# Mutational analysis of a nanobody designed against a TetR-family regulator

The target is a TetR-family transcriptional regulator from Peptoniphilus.

Target sequence: MKDEITESIIECGKNEFLENGFEKASLQEICKKSNITTGAFYRRFKSKTDLFETIVSPSVLSVKNLVSSPNDDVPTFIRKVLNGNQDEDTLLNFFEHRDNIILLLNAAEGTKYAEFFHNVAKSMSDVAYKYLSSMEEAHEISEEELHIFMSSYLQAIFEAVVHAQNKDEYRTYVENLNKFYNWEKILTD

Starting nanobody, numbered sequentially along its chain: QVQLVESGGGLVQPGGSLRLSCAASGFTISEYAMSWVRQAPGEGFEWVSSILADGSTRDGDSAKGRFTTSRDDAKNTLYLQMSNLQPEDTGVYYCATYSWSDFGTIHLSWGQGTQVTVSS

Structure prediction before any mutation:
């Protein structure tokens, strides 16, 4: 169970990371704004790295759930990748984690997440291409085109997260993006 | 590293049975969906069946009524019990899954396959 001190460290840490990025963020400034000693900090977090990872872990899980879930078989997973997020709860969960998604996008240099969204985009396109290449039917899209379209689609979703003022606006942006990216037609023709 | 090793294939007469195994390492098999796919000579891959994280199964048309997918969580092993095999079931059988790294990488993994041959 988190206590009030832990919650304060997380909030002050999030703000410090948003303002300065991970590498330039000051542990001493986080402690000062949280009104704690560095000793009290180290009782709760092993390092600045541990704090950052604790803050962004729910958003990492949210991205994993967008792409796959434990109950998705391979055909279901491919449909989700190719059609984008079709689940309203997953869309809302993204927007609920907006600050942490911004941290992953813009502030993660120096952490294990520095290449996180590049890795997601690349691996989604690699998986989709491997599946399409296994089908006997003609597949019109090249490997490079699939990489370009998947990366641009993911980037457009992330821009929608950053720029939307509320979840209704975000939902509208994503609905329009999904109309624009007509994956079913592109891949079946 | 995720590793999948299929075994249990062989030559069997029409109407026969085989049990395929897929030994998994590098991840906990019960946390993700596991699937069987096959490739007949000169053809593309065909989806055979899946077992989901919650233990429920889904079967492709070719497997319905004849094949049963199960897993042993203690051994981290997936099974495909095949019965009433016909020449059309001849092919290389693979188990497949996908997994995540902490770095955001998704891998669709399958093993090297095990040959099933059904002929008189």
């Amino acid at each position: 169970m988190k206590d009030e001190i832990t919650e304060s460290i997380i909030e002050c840490g999030k703000n410090e990371f948003l303002e300065n990025g991970f590498e330039k963020a000051s542990l001493q400034e986080i402690c000062k704004k949280s009104n704690i000693t560095t000793g009290a900090f180290y009782r709760r977090f092993k390092s600045k790295t541990d704090l950052f990872e604790t803050i962004v872990s729910p958003s990492v899980l949210s991205v994993k759930n967008l792409v796959s879930s434990p109950n998705d078989d391979v055909p279901t997973f491919i449909r989700k990748v190719l059609n984008g997020n079709q689940d309203e709860d997953t869309l809302l969960n993204f927007f609920e984690h907006r600050d942490n998604i911004i941290l992953l996008l813009n502030a993660a240099e120096g952490t294990k997440y520095a290449e996180f969204f590049h890795n997601v985009a690349k691996s989604m396109s690699d998986v989709a291409y491997k599946y399409l290449s296994s089908m006997e039917e003609a597949h019109e899209i090249s490997e490079e085109e699939l990489h370009i379209f998947m990366s641009s689609y993911l980037q457009a979703i992330f821009e929608a997260v950053v720029h939307a003022q509320n979840k209704d606006e975000y939902r509208t942006y994503v609905e329009n993006l999904n109309k624009f990216y007509n994956w079913e037609k592109i891949l079946t023709d | 590293q995720v590793q999948l090793v299929e075994s249990g294939g062989g030559l069997v007469q029409p109407g026969g049975s085989l049990r395929l195994s897929c030994a998994a390492s590098g991840f906990t098999i019960s946390e993700y969906a596991m699937s069987w796919v096959r490739q007949a000579p000169g053809e593309g891959f065909e989806w055979v069946s899946s077992i989901l994280a919650d233990g429920s199964t889904r079967d492709g048309d070719s497997a319905k009524g004849r094949f049963t997918t199960s897993r042993d969580d203690a051994k981290n092993t997936l099974y495909l019990q095949m019965s009433n095999l016909q020449p059309e079931d001849t092919g290389v059988y693979y188990c497949a899954t996908y997994s995540w790294s902490d770095f955001g990488t998704i891998h669709l993994s399958w093993g090297q396959g095990t040959q099933v041959t059904v002929s008189s």

All structures are computed rather than measured, so every effect on binding is a prediction.

## Round 1: Positions 103 and 106

The binder's CDR3 receives F to R at position 103 and I to H at position 106. F103 contacts target K112 and N119, while I106 rests against target F77, S123 and M124. Predicted binding is reduced, and the starting design remains the parent sequence. The variant has no reliable placement, so contacts cannot explain the loss, though histidine may suit the largely nonpolar patch poorly.

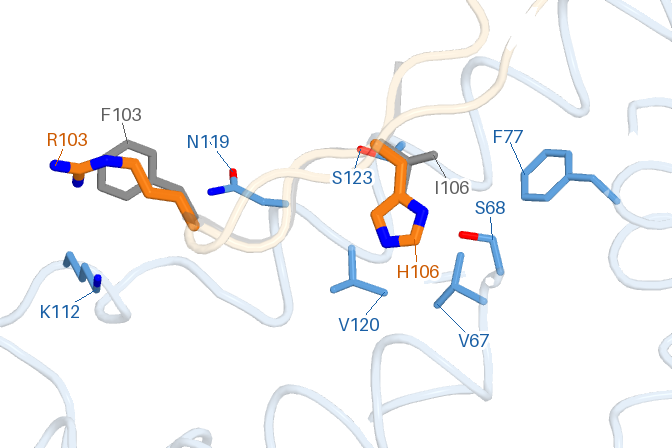
Binder I to H at position 106 and F to R at position 103 near target F77, K112 and S123, with old side chains gray, new ones orange and target residues blue. These views use one predicted model apiece and draw its polar contacts as dashes; the description keeps to bonds found in a majority of the models.

## Round 2: Positions 98 and 100

The mutations are Y to V at position 98 and W to E at position 100. Binder Y98 touches target S68, D72, V74 and F77, and binder W100 touches target K64, V67, S68 and V120. Predicted binding is essentially unchanged, and neither is kept. V98 reaches only target F77 and E100 has no stable partner, but new contacts, including a hydrogen bond from binder S35 to the target V74 backbone, may compensate.

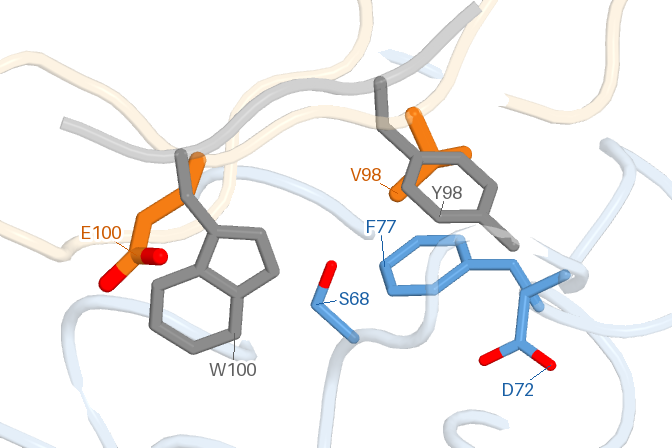
Y to V at position 98 and W to E at position 100 near target S68, D72 and F77, with the old binder overlaid on the new pose.

## Round 3: Position 50

In CDR2, S to L at position 50 replaces a serine lying against target D73. The variant underperforms in silico and is dropped. Its binding mode is unresolved, but a larger, nonpolar side chain plausibly fits badly beside a carboxylate.

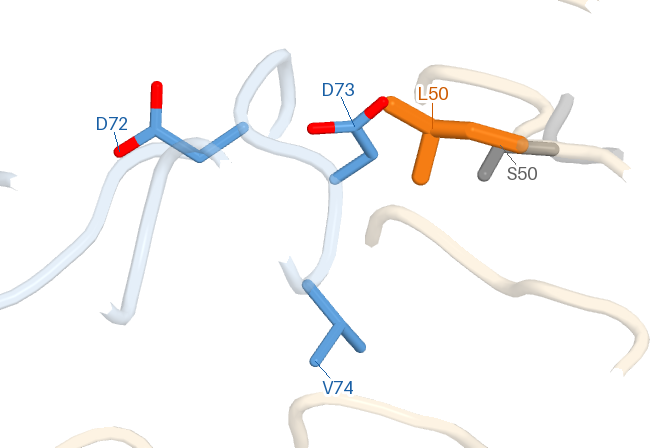
S to L at position 50, overlaid on the parent pose near target D72, D73 and V74.

## Round 4: Positions 98 and 103

Y to D at position 98 is paired with F to E at position 103. The tyrosine's partners include target D72, V74 and F77, and the phenylalanine leans on target K112. The pair is predicted to weaken binding, so the parent sequence stays. No dependable complex emerges; one possible cause is the cost of placing an acid beside both hydrophobic residues and target D72.

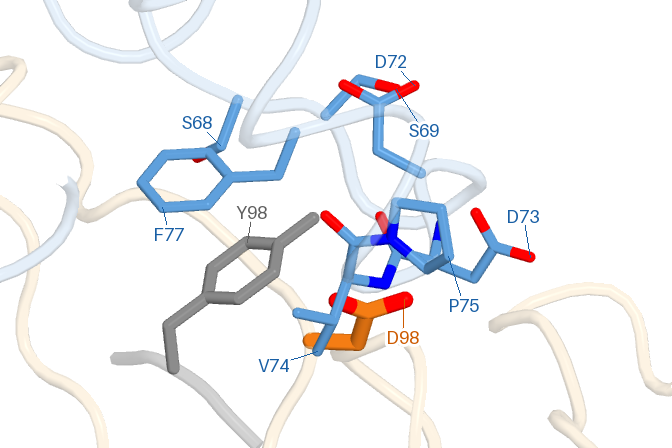
Y to D at position 98, overlaid on the parent pose near target D72, V74 and F77.

## Round 5: Positions 50 and 54

This round combines S to R at position 50 with D to H at position 54. Binder S50 touches target D73, and the binder D54 backbone hydrogen-bonds to target N71. The modelled interface deteriorates, and both mutations are discarded. The variant cannot be placed with confidence. Arginine could in principle pair with target D73, but may be too large here.

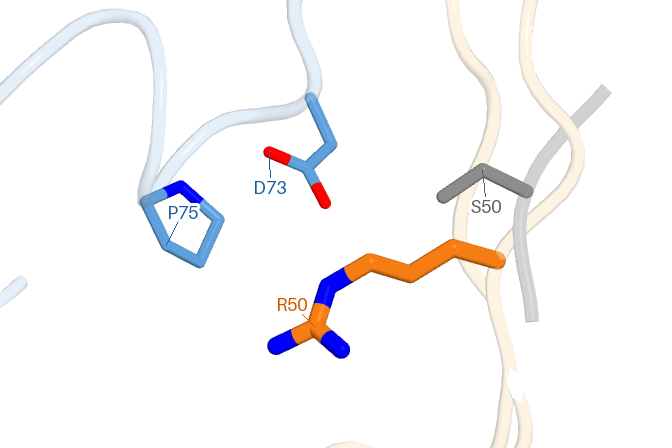
S to R at position 50, with target D73 and P75.

## Round 6: Positions 54 and 106

D to S at position 54 accompanies I to L at position 106. The aspartate's backbone bonds to target N71, and the isoleucine meets target F77, S123 and M124. Predicted binding is reduced, leaving the parent sequence in place. Without a trustworthy pose, the loss is unexplained and cannot be assigned to either mutation.

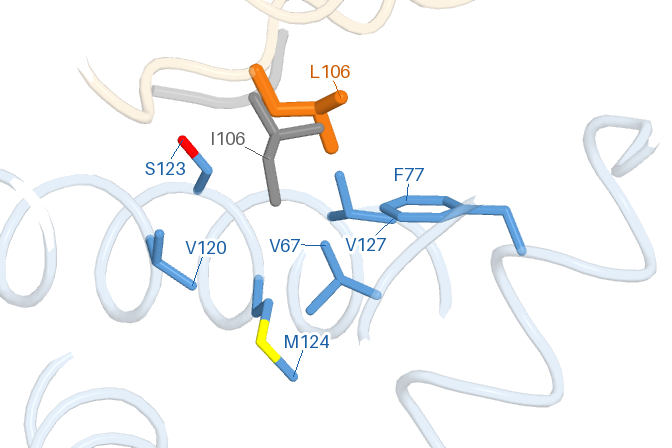
I to L at position 106, with target F77, S123, M124 and V127.

## Round 7: Position 100

W to H at position 100 shrinks a side chain that covers target K64, V67 and V120 and hydrogen-bonds to target S68. The variant performs comparably in silico and is not adopted. H100 touches target K64 and S68, while binder Y98 trades its contact with target S68 for one with V127. As in round 2, the large indole appears dispensable.

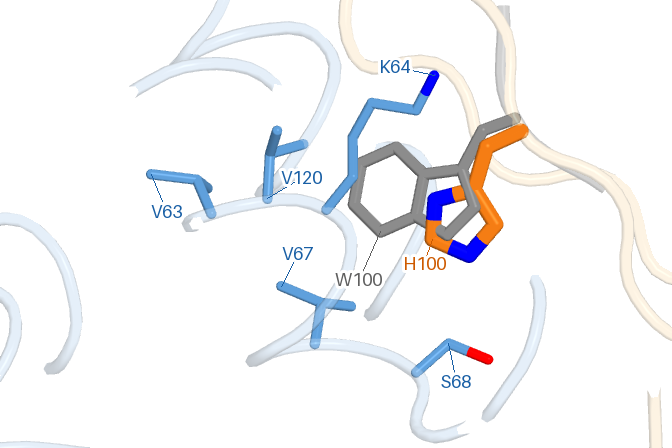
W to H at position 100, with target K64, V67, S68 and V120.

## Round 8: Positions 54 and 101

The mutations are D to I at position 54, whose backbone bonds to target N71, and S to R at position 101, which only grazes target K64. They are predicted to weaken binding and are set aside. No clear pose is available to show why. Isoleucine might strain the CDR2 turn, or arginine might be repelled by the lysine.

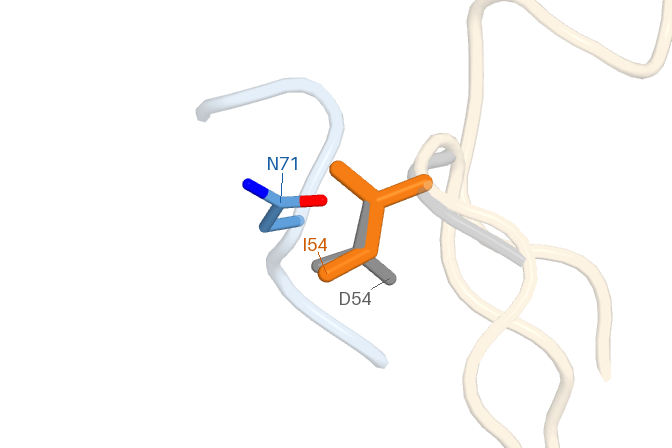
D to I at position 54, overlaid on the parent pose beside target N71.

## Round 9: Position 103

F to V at position 103 alters the residue that lies against target K112 and hydrogen-bonds through its backbone to target N119. Predicted binding is greatly improved, and this variant becomes the parent sequence. V103 keeps both interactions, while hydrogen bonds from binder F45 to target S134 and binder D54 to target N71 disappear. The contacts do not explain the gain, although a compact, β-branched residue may better support the loop's shape.

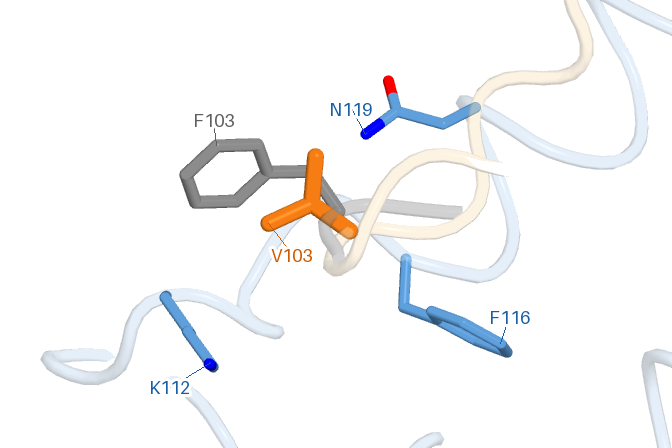
F to V at position 103, with target K112, F116 and N119.

## Round 10: Positions 35 and 54

S to L at position 35 comes with D to P at position 54. In the parent sequence, binder S35 touches target V74 and hydrogen-bonds to its backbone, while binder D54 only brushes target N71. The modelled interface deteriorates sharply, and the pair is rejected. The binder's placement is uncertain, but leucine cannot reproduce the hydroxyl's hydrogen bond, and proline may distort CDR2.

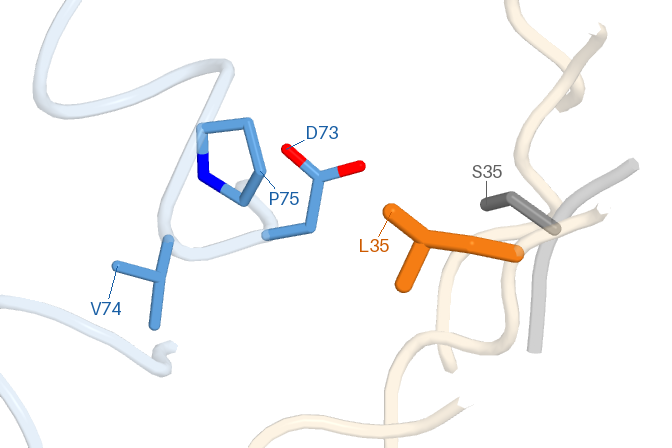
S to L at position 35, with target D73, V74 and P75.

## Round 11: Positions 98 and 106

This round makes Y to L at position 98 and I to L at position 106. Binder Y98 contacts target S68, V74 and F77 and bonds to the backbone of target S69 and D72; binder I106 contacts target F77 and S123. The variant outperforms the parent sequence in silico and replaces it.

L98 sits against target V74 and F77, and L106 spans target S68, F77 and V127 while keeping its backbone bond to target S123. The leucines may fit together better around the phenyl ring. Since L106 also appears in round 6, its effect may depend on the accompanying residues.

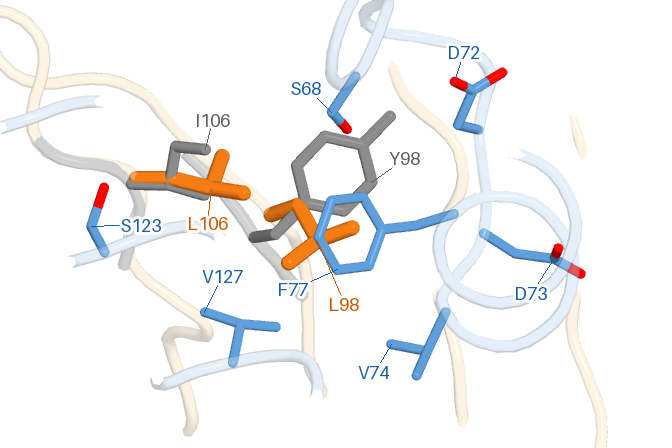
Y to L at position 98 and I to L at position 106, with target V74, F77, S123 and V127.

## Round 12: Position 106

L to N at position 106 changes the side chain lying across target S68, F77 and V127. Predicted binding is greatly reduced, so leucine stays. N106 retains the backbone bond to target S123 but loses the packing, and binder W100 loses contact with target V120. Because the two side chains are broadly similar in shape, this single mutation points to a need for nonpolar character.

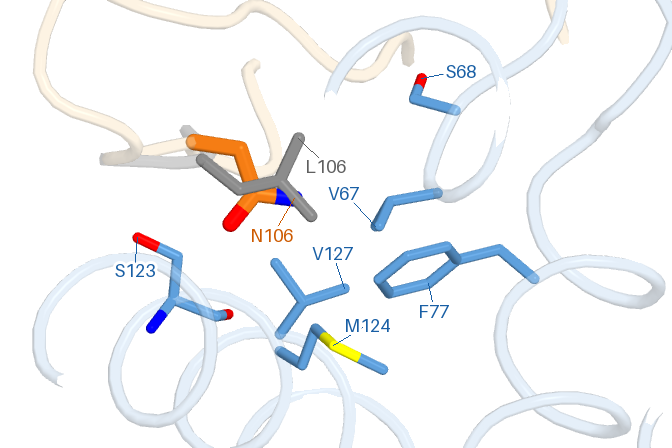
L to N at position 106, with target S68, F77, S123 and V127.

## Round 13: Positions 33 and 50

A to N at position 33 joins S to N at position 50. Binder A33 touches target N71 and D73 and shares a backbone hydrogen bond with target P70; binder S50 hydrogen-bonds to target D73. The modelled interface deteriorates, and neither is retained. N33 bonds to the target D72 backbone instead, and N50 touches target D73 without a hydrogen bond. Larger residues probably disturb the close fit against this loop.

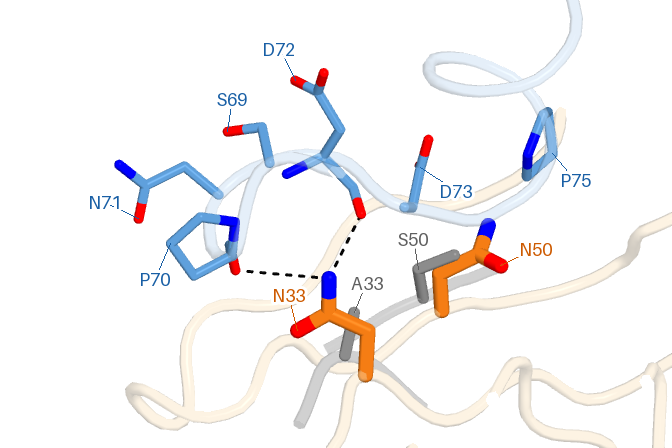
A to N at position 33 and S to N at position 50, with target P70, N71, D72 and D73.

## Round 14: Positions 33 and 104

The mutations are A to Y at position 33 and G to Y at position 104, where the binder backbone hydrogen-bonds to that of target P70 and V120, respectively. The variant underperforms by a wide margin in silico and is dropped. No credible pose results. Either ring could prevent the close approach that backbone pairing requires.

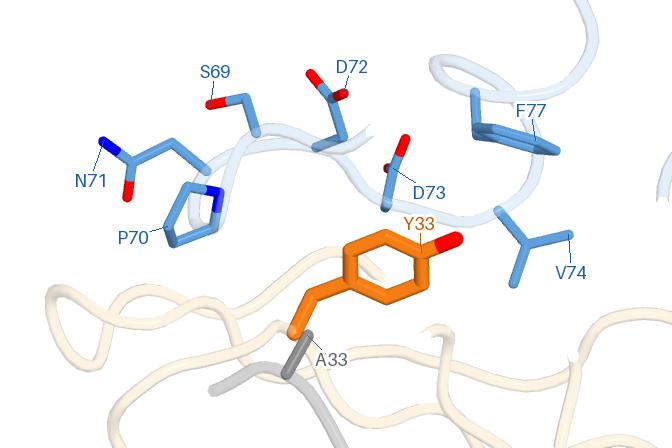
A to Y at position 33, with target P70, N71 and D73.

## Round 15: Positions 31 and 100

E to Y at position 31 is combined with W to R at position 100. Binder E31 skims target P70, while binder W100 covers target K64, V67 and V120. The pair is predicted to weaken binding substantially and is not kept. The complex is too uncertain to interpret. Position 100 has tolerated glutamate and histidine, so positive charge near target K64, or the new tyrosine, is a likelier cause than losing tryptophan.

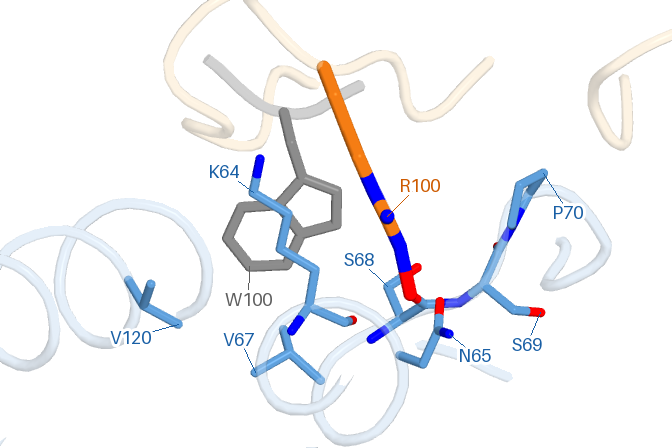
W to R at position 100, with target K64, V67, S68 and V120.

## Round 16: Positions 54 and 107

D to N at position 54 and H to T at position 107 replace residues with no persistent target contact in the parent sequence. The modelled interface improves, and both are carried forward. N54 rests against target N71 and bonds to it through its own backbone, while T107 lightly touches target V127. Backbone bonds also form from binder A53 to target P70 and binder F45 to target S134. Removing a negative charge near the acidic target loop may help, but neither mutation is tested alone.

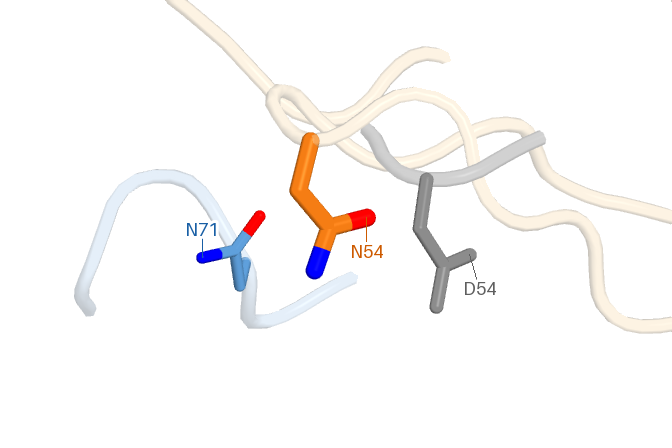
D to N at position 54, with target N71.

## Round 17: Positions 32 and 99

Y to N at position 32 is paired with S to T at position 99. Binder Y32 makes only marginal contact with target P70, and binder S99 has no consistent target partner. Predicted binding is improved, and both mutations are adopted. The new residues engage the target no more than the old ones, so contacts leave the gain unexplained; an effect on loop conformation is possible.

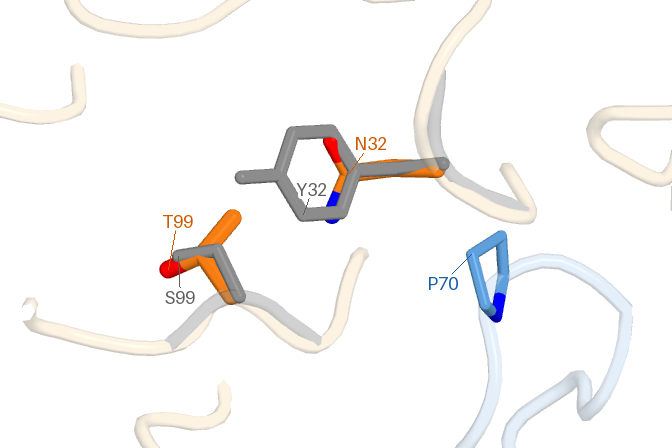
Y to N at position 32 and S to T at position 99, with target P70.

## Final design and target preferences

The round 17 variant is the best overall, far outperforming the starting design in silico with a confidently modelled interface. It carries the new residues N32, N54, L98, T99, V103, L106 and T107.

Final sequence: QVQLVESGGGLVQPGGSLRLSCAASGFTISENAMSWVRQAPGEGFEWVSSILANGSTRDGDSAKGRFTTSRDDAKNTLYLQMSNLQPEDTGVYYCATLTWSDVGTLTLSWGQGTQVTVSS

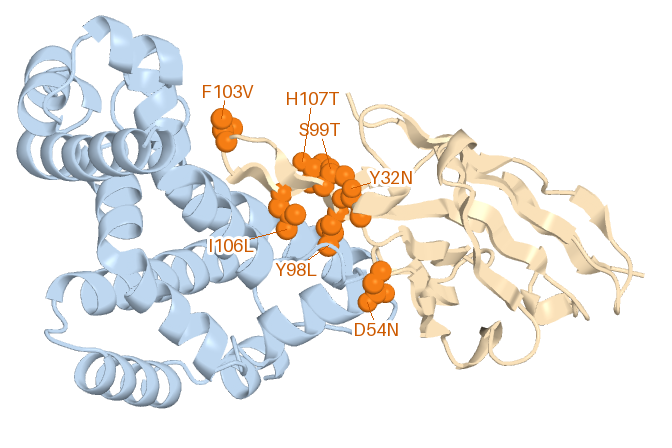
The final complex, with the target pale blue, the binder pale orange and side chains that differ from the start as orange spheres.

The predictions favor aliphatic side chains on the target's hydrophobic patch of V74, F77 and V127. Binder L98 and L106 cover it, with the clearest evidence at position 106, and binder L108 extends the contact to target K130 and Y131. Beside target K112, valine is strongly preferred to phenylalanine at binder position 103. Framework residues F45 and W47, never varied, add contacts with target M135 and P75.

Along the target loop from P70 to V74, the predictions favor small binder residues: A33, S35 and S50. Binder R58 forms a salt bridge with target D73, and neutral N54 is favored together with T107. Backbone hydrogen bonds from binder A33, A53, V103 and G104 appear worth preserving, whereas position 100 accepts some variation.

The predictions argue against asparagine at binder position 106 and larger residues at position 50. Less certainly, because the evidence comes from paired mutations, they also disfavor bulk at positions 33, 35 and 104, charge at positions 98 and 103, and arginine at position 100.